A nanobody against a putative pterin-4-alpha-carbinolamine dehydratase

The starting design was a nanobody modelled against a helix and the adjoining loop of a putative pterin-4-alpha-carbinolamine dehydratase from Planctomycetota. All structures and changes in binding described here were predicted, not measured. Residues are numbered sequentially along each chain, without an antibody scheme.

Target sequence: MNGTSANALREKSCKPCEGGTEPLERDKVEQTLAELNGWDLDEGGKMIRRKWATRDFKTAVEFVNRVADVAEQEQHHPDLHLTGYRNVTIELTTHAIDGLSENDFIVAAKIDDLPVTLKKEQG

Starting nanobody: QVQLQESGGGLVQAGGSLRLSCVASGRTISDFRMVWFRQAPGKERKFVAAIGRTGYYDAESVKGRFTISRDNAKNTVHLQMNSLKPEDTAVYYCHSRDSRYRGKYWGKGTQVTVSS

Folding the sequences together gives this model.
């Protein structure tokens, strides 16, 4: 079966991708992605990405450190980008299989639960 | 911040065609990845088709029969449905994501019923 809800994903732990593991099929990727908030798929269909505009520099660094804690606990590490002093971009892919695995979605769902203070949006 | 409104559903005989529209308001969607899902009675919502800035992808069950497109001037996404089958009967939902916030944006759906 599958744990496609965000809550179900957050309850899982990442597993190593062993030899012969295939990337998730695109239909499954699209189905699972719809359960997450704010994550988007790249044009090639092999990576998911989310962006945050945090309140200030210190907030961005604190958020990145919390993401690092999740990544270390799961032993599955995203690419982290801090640019413009307060803009954080997080990208997830599974390099070993040149595509997306359930691990990418597990980590994404756990990152979504992390506290972060965002820049106030002008209406 | 994005409001989505689907239209174009209805009753059609098998083999027929329908064209669904999803009009967005609140924000311009020309750069957004837009997705159609459908939900048959008693079943989970299923992916149908997606369109990004440069490309699109159709689910295997509809490949060759459905075409997703966008009209950026009208802030609208379309789903052209040809060669309709009874198994295509469902409520069709338009969906978009805002990567800057923890929001999911879904329309209220439009009913498509395909009779034999």
């Amino acid at each position: 079966m599958n744990g496609t809800s965000a809550n179900a994903l957050r309850e899982k732990s990442c597993k190593p991708c062993e030899g012969g593991t295939e990337p998730l099929e695109r239909d499954k990727v699209e189905q699972t992605l719809a359960e997450l908030n704010g994550w988007d798929l790249d044009e090639g269909g092999k990576m998911i990405r989310r962006k945050w505009a945090t309140r200030d520099f210190k907030t961005a660094v604190e958020f990145v450190n919390r993401v690092a804690d999740v990544a270390e606990q799961e032993q599955h590490h995203p690419d982290l980008h801090l640019t413009g002093y307060r803009n954080v971009t997080i990208e997830l892919t599974t390099h070993a299989i040149d595509g997306l695995s359930e691990n990418d979605f597990i980590v994404a769902a756990k990152i979504d639960d992390l506290p972060v203070t965002l820049k106030k949006e002008q209406g | 911040q994005v409001q989505l409104q689907e239209s174009g559903g209805g009753l059609v005989q098998a083999g027929g065609s329908l064209r669904l529209s999803c009009v967005a308001s609140g924000r311009t969607i020309s750069d957004f990845r837009m997705v159609w899902f459908r939900q048959a009675p008693g079943k989970e919502r299923k992916f149908v088709a997606a369109i990004g800035r440069t490309g699109y992808y159709d689910a295997e069950s509809v490949k060759g029969r459905f075409t997703i497109s966008r009209d950026n001037a009208k802030n609208t996404v379309h789903l052209q449905m040809n060669s309709l089958k009874p198994e295509d009967t469902a409520v069709y939902y338009c969906h978009s994501r805002d990567s800057r916030y923890r929001g999911k944006y879904w329309g209220k759906g439009t009913q498509v019923t395909v009779s034999s």

The nanobody's framework residues F37, F47 and W106 lay against the target helix around E30, Q31 and A34. In CDR1, R33 formed salt bridges with target E30 and D40, close to the positively charged target R26. CDR2 reached target R26, D27 and E43, while CDR3 covered the end of the helix and the start of the loop.

The first round changed G to Y at position 52 in CDR2, and predicted binding was reduced. The glycine had only grazed target E43. The variant could not be placed with confidence, so its contacts offered no explanation, and the starting design remained the current lead.

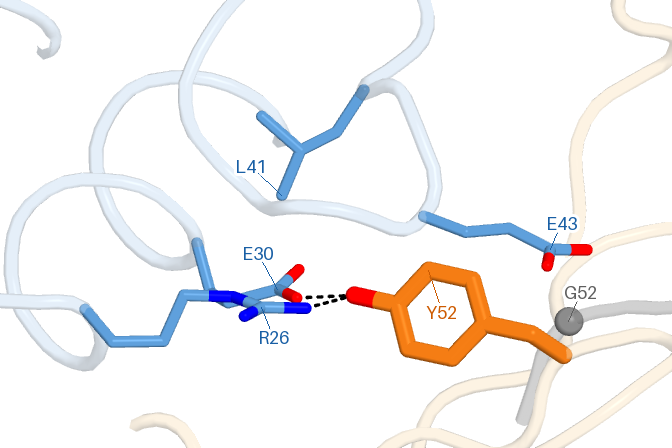
G to Y at position 52 is shown with target R26, E30, L41 and E43, with the old side chain gray, the new one orange and target residues blue. Each close-up shows one of several predicted models, with close polar atoms joined by dashes; the text follows the consensus of the predictions, so the two can differ.

The second round combined Y to H at position 57 in CDR2 with R to D at position 100 in CDR3, and the calculation favored the pair. Histidine still rested against target R26 but lacked the tyrosine's hydrogen bond to D27. Position 100 made only glancing contact with target K51 before and after, though a negative charge may suit that neighbor better. Binder F37 and F47 also gained packing against target Q31. Neither edit could be credited alone, and both were carried forward.

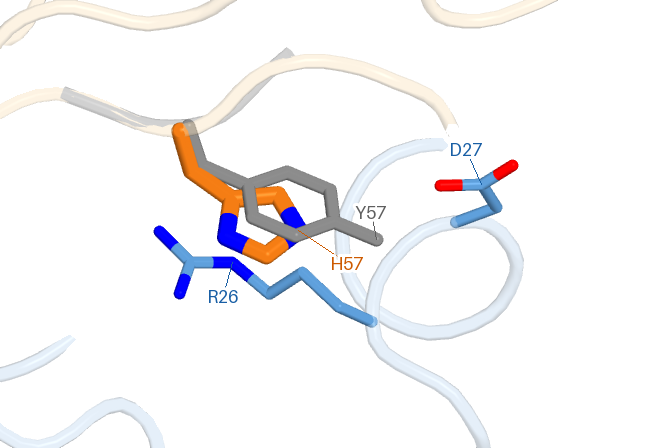
Y to H at position 57 is shown with target R26 and D27.

Changing Y to I at position 101 in CDR3 left predicted binding essentially unchanged. The tyrosine had lain against target K51, whereas isoleucine found no lasting partner, and a salt bridge from binder R102 to target E121 also disappeared. These contacts apparently contributed little. The tyrosine was retained.

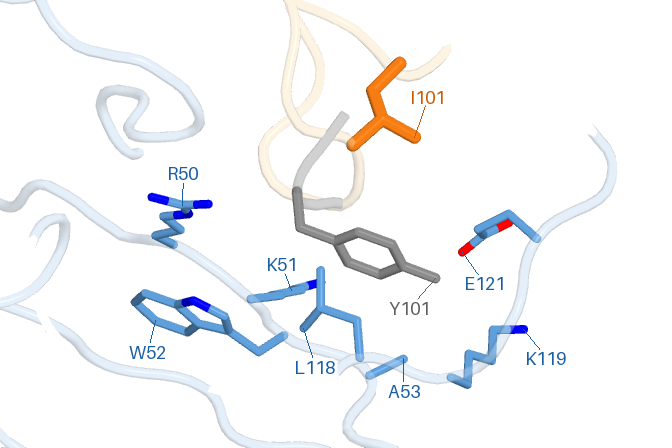
Y to I at position 101 is shown with target residues including R50, K51 and E121.

The fourth round changed R to W at position 33 in CDR1, and predicted binding improved. Arginine had paired with target E30 and D40 at the price of sitting near the like charge of R26. Tryptophan instead packed against target R26 and L41 and donated a hydrogen bond to the backbone of D42, while binder V35, F37 and F47 gained contacts with the helix. These gains and the relief of repulsion plausibly outweighed the loss of the salt bridges and of hydrogen bonds from binder R97 to the target backbone. This variant became the current lead.

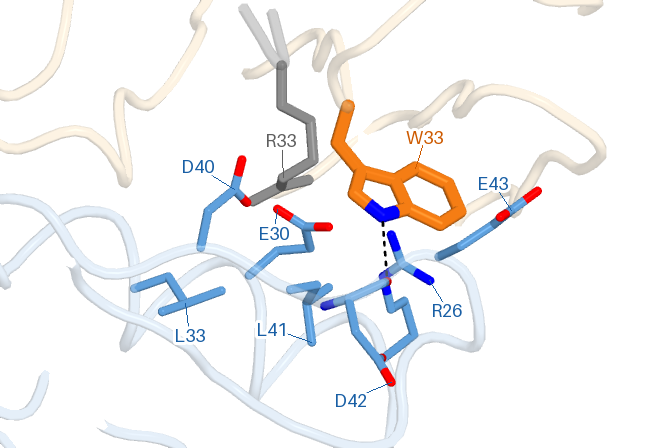
R to W at position 33 is shown with target R26, E30, D40, L41 and D42.

With G to R at position 103 in CDR3, predicted binding stayed about level. Glycine had brushed target G38, and the much longer arginine made no persistent contact. A backbone hydrogen bond between binder S99 and target K51 was lost without evident cost. The edit was not kept.

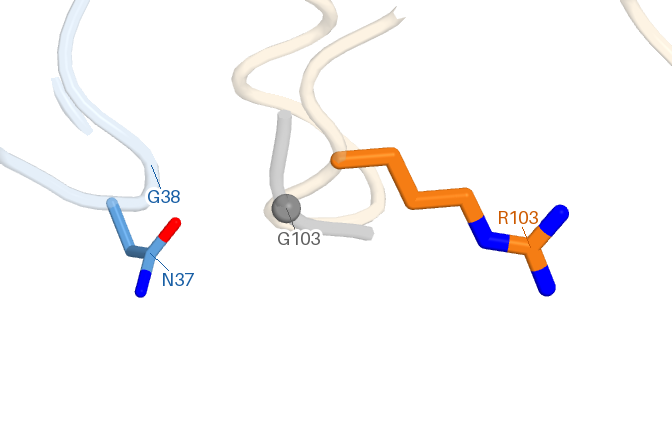
G to R at position 103 is shown with target N37 and G38.

Next, T to S at position 54 in CDR2 was neither favored nor disfavored. Both side chains carry a hydroxyl, and both hydrogen-bonded to target E43, suggesting that the threonine's methyl group mattered little. The current lead kept its threonine.

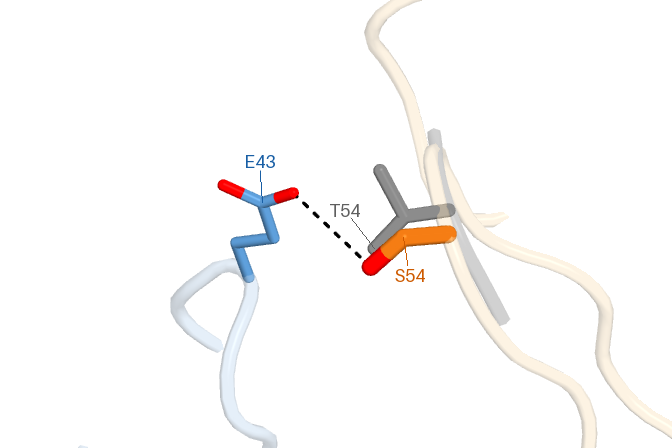
T to S at position 54 is shown with target E43.

The seventh round paired R to Y at position 97 with D to Y at position 100, both in CDR3, and predicted binding was greatly reduced. In the current lead, R97 formed salt bridges with target E30 and D40, and binder D100 had come to form one with target K51. The tyrosines still packed against the target, and Y97 hydrogen-bonded to E30, but neutral rings cannot form ion pairs. Lost charge pairing was the likely cause, although the round could not apportion it between the edits. Both were discarded.

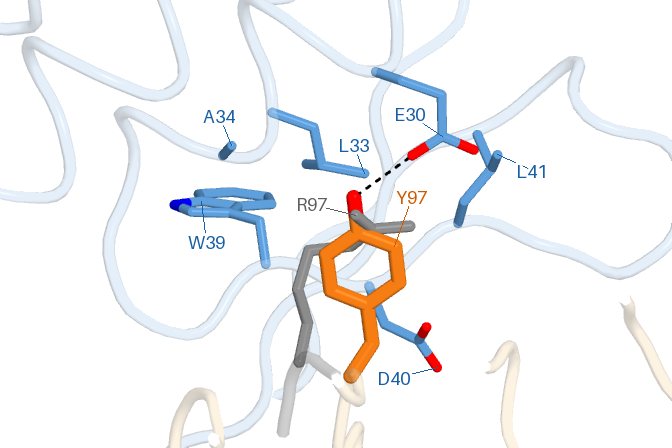
R to Y at position 97 is shown with target E30, L33 and D40.

The edit of W to Y at position 33 was strongly disfavored by the calculation. Tyrosine hydrogen-bonded to target R26 and E30 but gave up the packing against L41 and the bond to the D42 backbone. Binder V35 and F47 lost contacts with the helix as well. An aromatic ring alone was evidently not enough, and tryptophan stayed.

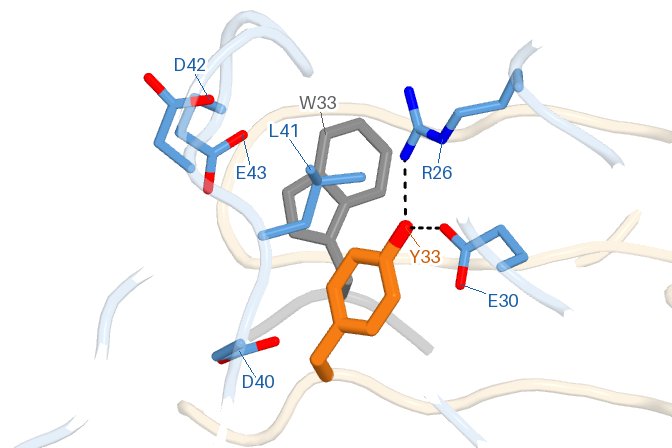
W to Y at position 33 is shown with target R26, E30, L41 and D42.

In the ninth round, R to G at position 53 in CDR2 made no appreciable difference to predicted binding. The arginine's salt bridge to target E43 vanished, along with the hydrogen bond from binder T54 to the same glutamate. Polar contacts that compete with water often yield little net gain, which may have been the case here. The edit was set aside.

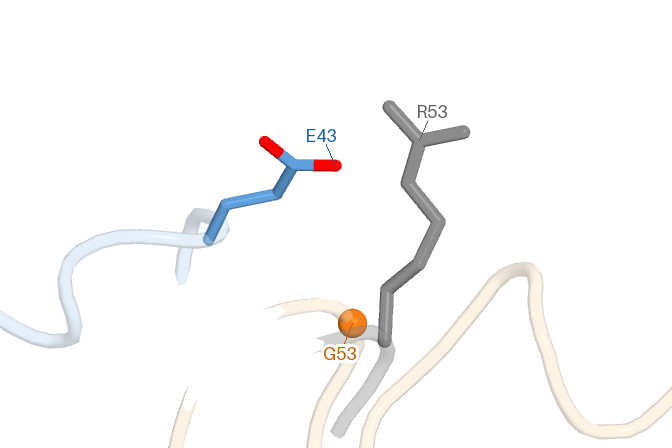
R to G at position 53 is shown with target E43.

The tenth round changed R to G at position 102 in CDR3, which improved predicted binding. In the current lead the arginine only skimmed target E121, and glycine lay just within reach of target N37, G38 and R50, so direct contacts did not explain the gain. Glycine may have eased the loop's conformation or removed an unhelpful charge near target R50. The edit joined the current lead.

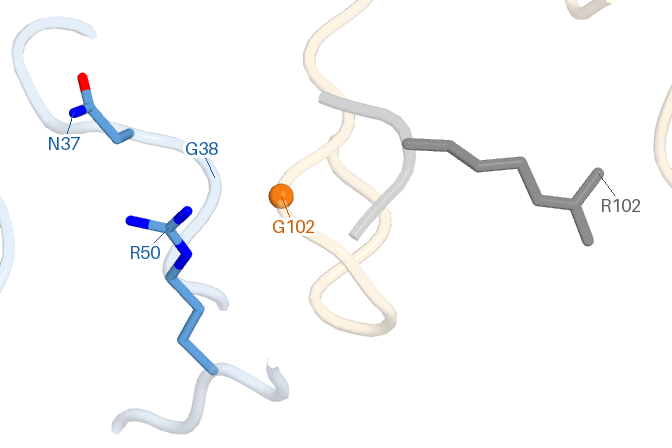
R to G at position 102 is shown with target N37, G38 and R50, with the old binder laid onto the new pose.

G to Y at position 52 was then tried in this background, and predicted binding fell sharply. Where glycine had no stable contact, tyrosine packed against target E43. However, binder W33 lost its bond to the target D42 backbone, binder R97 its packing against target L33, and binder S99 its backbone bond to target K51. The added bulk seemed to disturb more valuable contacts, and glycine was retained.

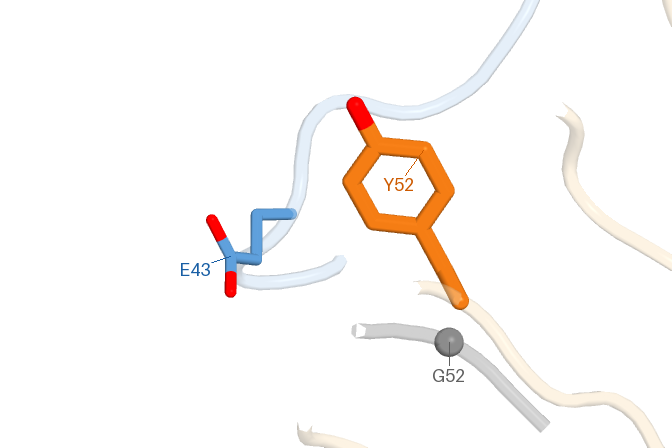
G to Y at position 52 is shown with target E43.

The twelfth round returned to W to Y at position 33, and the calculation strongly disfavored it. This time tyrosine made only marginal contact with target R26, D40 and L41. As before, it failed to reproduce the bond to the target loop's backbone, and the current lead stood.

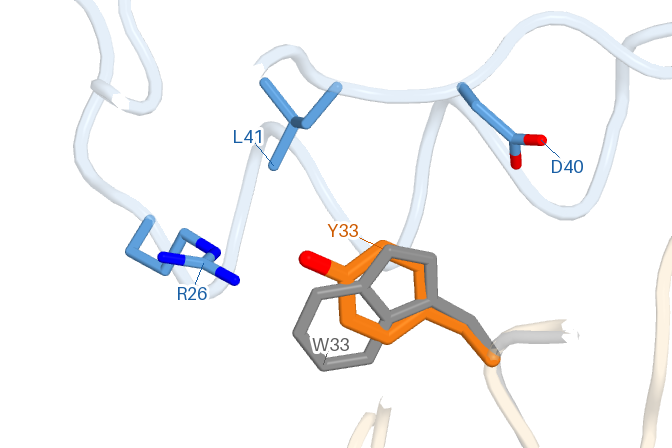
W to Y at position 33 is shown with target R26, D40 and L41, with the old binder laid onto the new pose.

After W to N at position 33, predicted binding was about the same. Asparagine packed against and hydrogen-bonded to target D40 and also bonded to the backbone of L41, while binder F37 and H95 gained contact with target A34. That so small a residue could match tryptophan suggested that a hydrogen bond to this stretch of backbone mattered more than size. With no clear gain, the edit was not adopted.

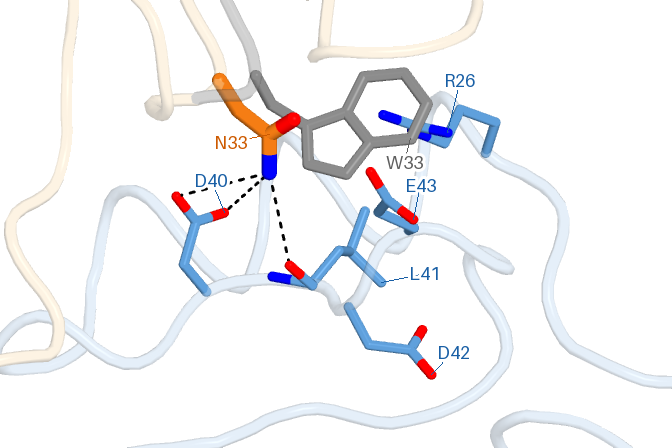
W to N at position 33 is shown with target R26, D40, L41 and D42.

The fourteenth round changed R to H at position 97, with a large reduction in predicted binding. Histidine preserved the packing against target L33 and D40 and hydrogen-bonded to E30, but this shorter, mostly neutral side chain formed neither salt bridge. As a single edit, it pointed more directly to the value of arginine's charge and reach, and arginine stayed.

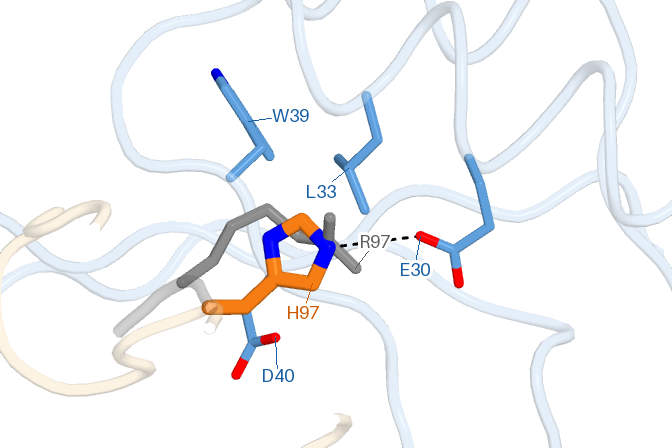
R to H at position 97 is shown with target E30, L33, W39 and D40.

Changing W to K at position 33 greatly reduced predicted binding. Like the original arginine, lysine paired with target E30 and D40 while placing a positive charge beside R26. The backbone hydrogen bond was gone, and binder V35 and F37 no longer packed against target E30. Salt bridges from this position again appeared to be a poor trade, and the edit was dropped.

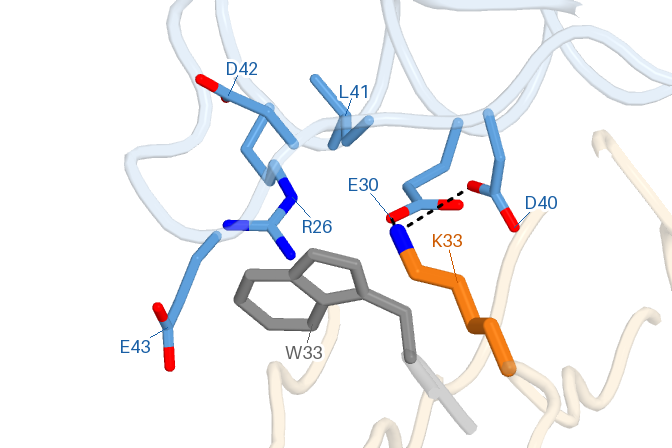
W to K at position 33 is shown with target R26, E30, D40, L41 and D42.

R to I at position 97 was heavily disfavored by the calculation and was not kept. No reliable pose emerged, so the new contacts were unknown. Isoleucine cannot form salt bridges with target E30 and D40, however, a limitation consistent with the other results at this position.

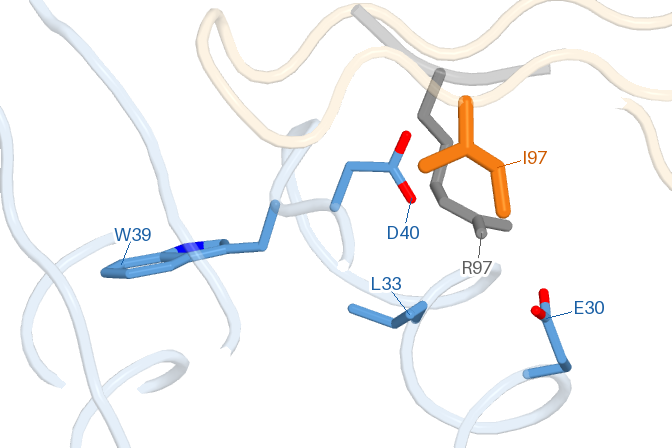
R to I at position 97 is shown with target E30, L33, W39 and D40, with the variant laid onto the earlier design's pose.

The best design was therefore the one from the tenth round, carrying R to W at position 33, Y to H at position 57, R to D at position 100 and R to G at position 102. Its predicted binding was much improved over the start, and its interface was modelled with confidence.

Final nanobody: QVQLQESGGGLVQAGGSLRLSCVASGRTISDFWMVWFRQAPGKERKFVAAIGRTGYHDAESVKGRFTISRDNAKNTVHLQMNSLKPEDTAVYYCHSRDSDYGGKYWGKGTQVTVSS

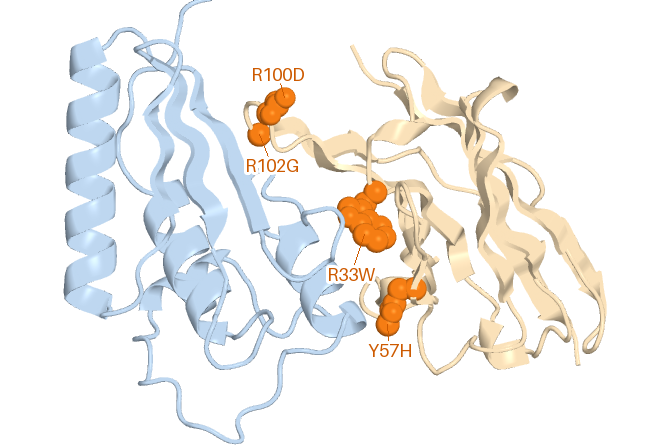
The final complex is shown with the target pale blue, the binder pale orange and the side chains that differ from the start as orange spheres.

Against this target, the predictions favored a division of labor between binder positions 97 and 33. Position 97 called for arginine, pairing with target E30 and D40. Position 33 called for a neutral side chain that hydrogen-bonded to the target backbone at L41 or D42, either tryptophan or asparagine. Around them, binder V35, F37, F47 and W106 covered the helix and K104 bonded to the backbone at its end, although none of these was varied. Glycine was preferred at 102, and H57 and D100 were favored as a pair, while positions 53, 54, 101 and 103 were indifferent to the edits tried. The predictions argued against a positive charge or tyrosine at 33, a bulky ring at 52, and giving up the arginine at 97.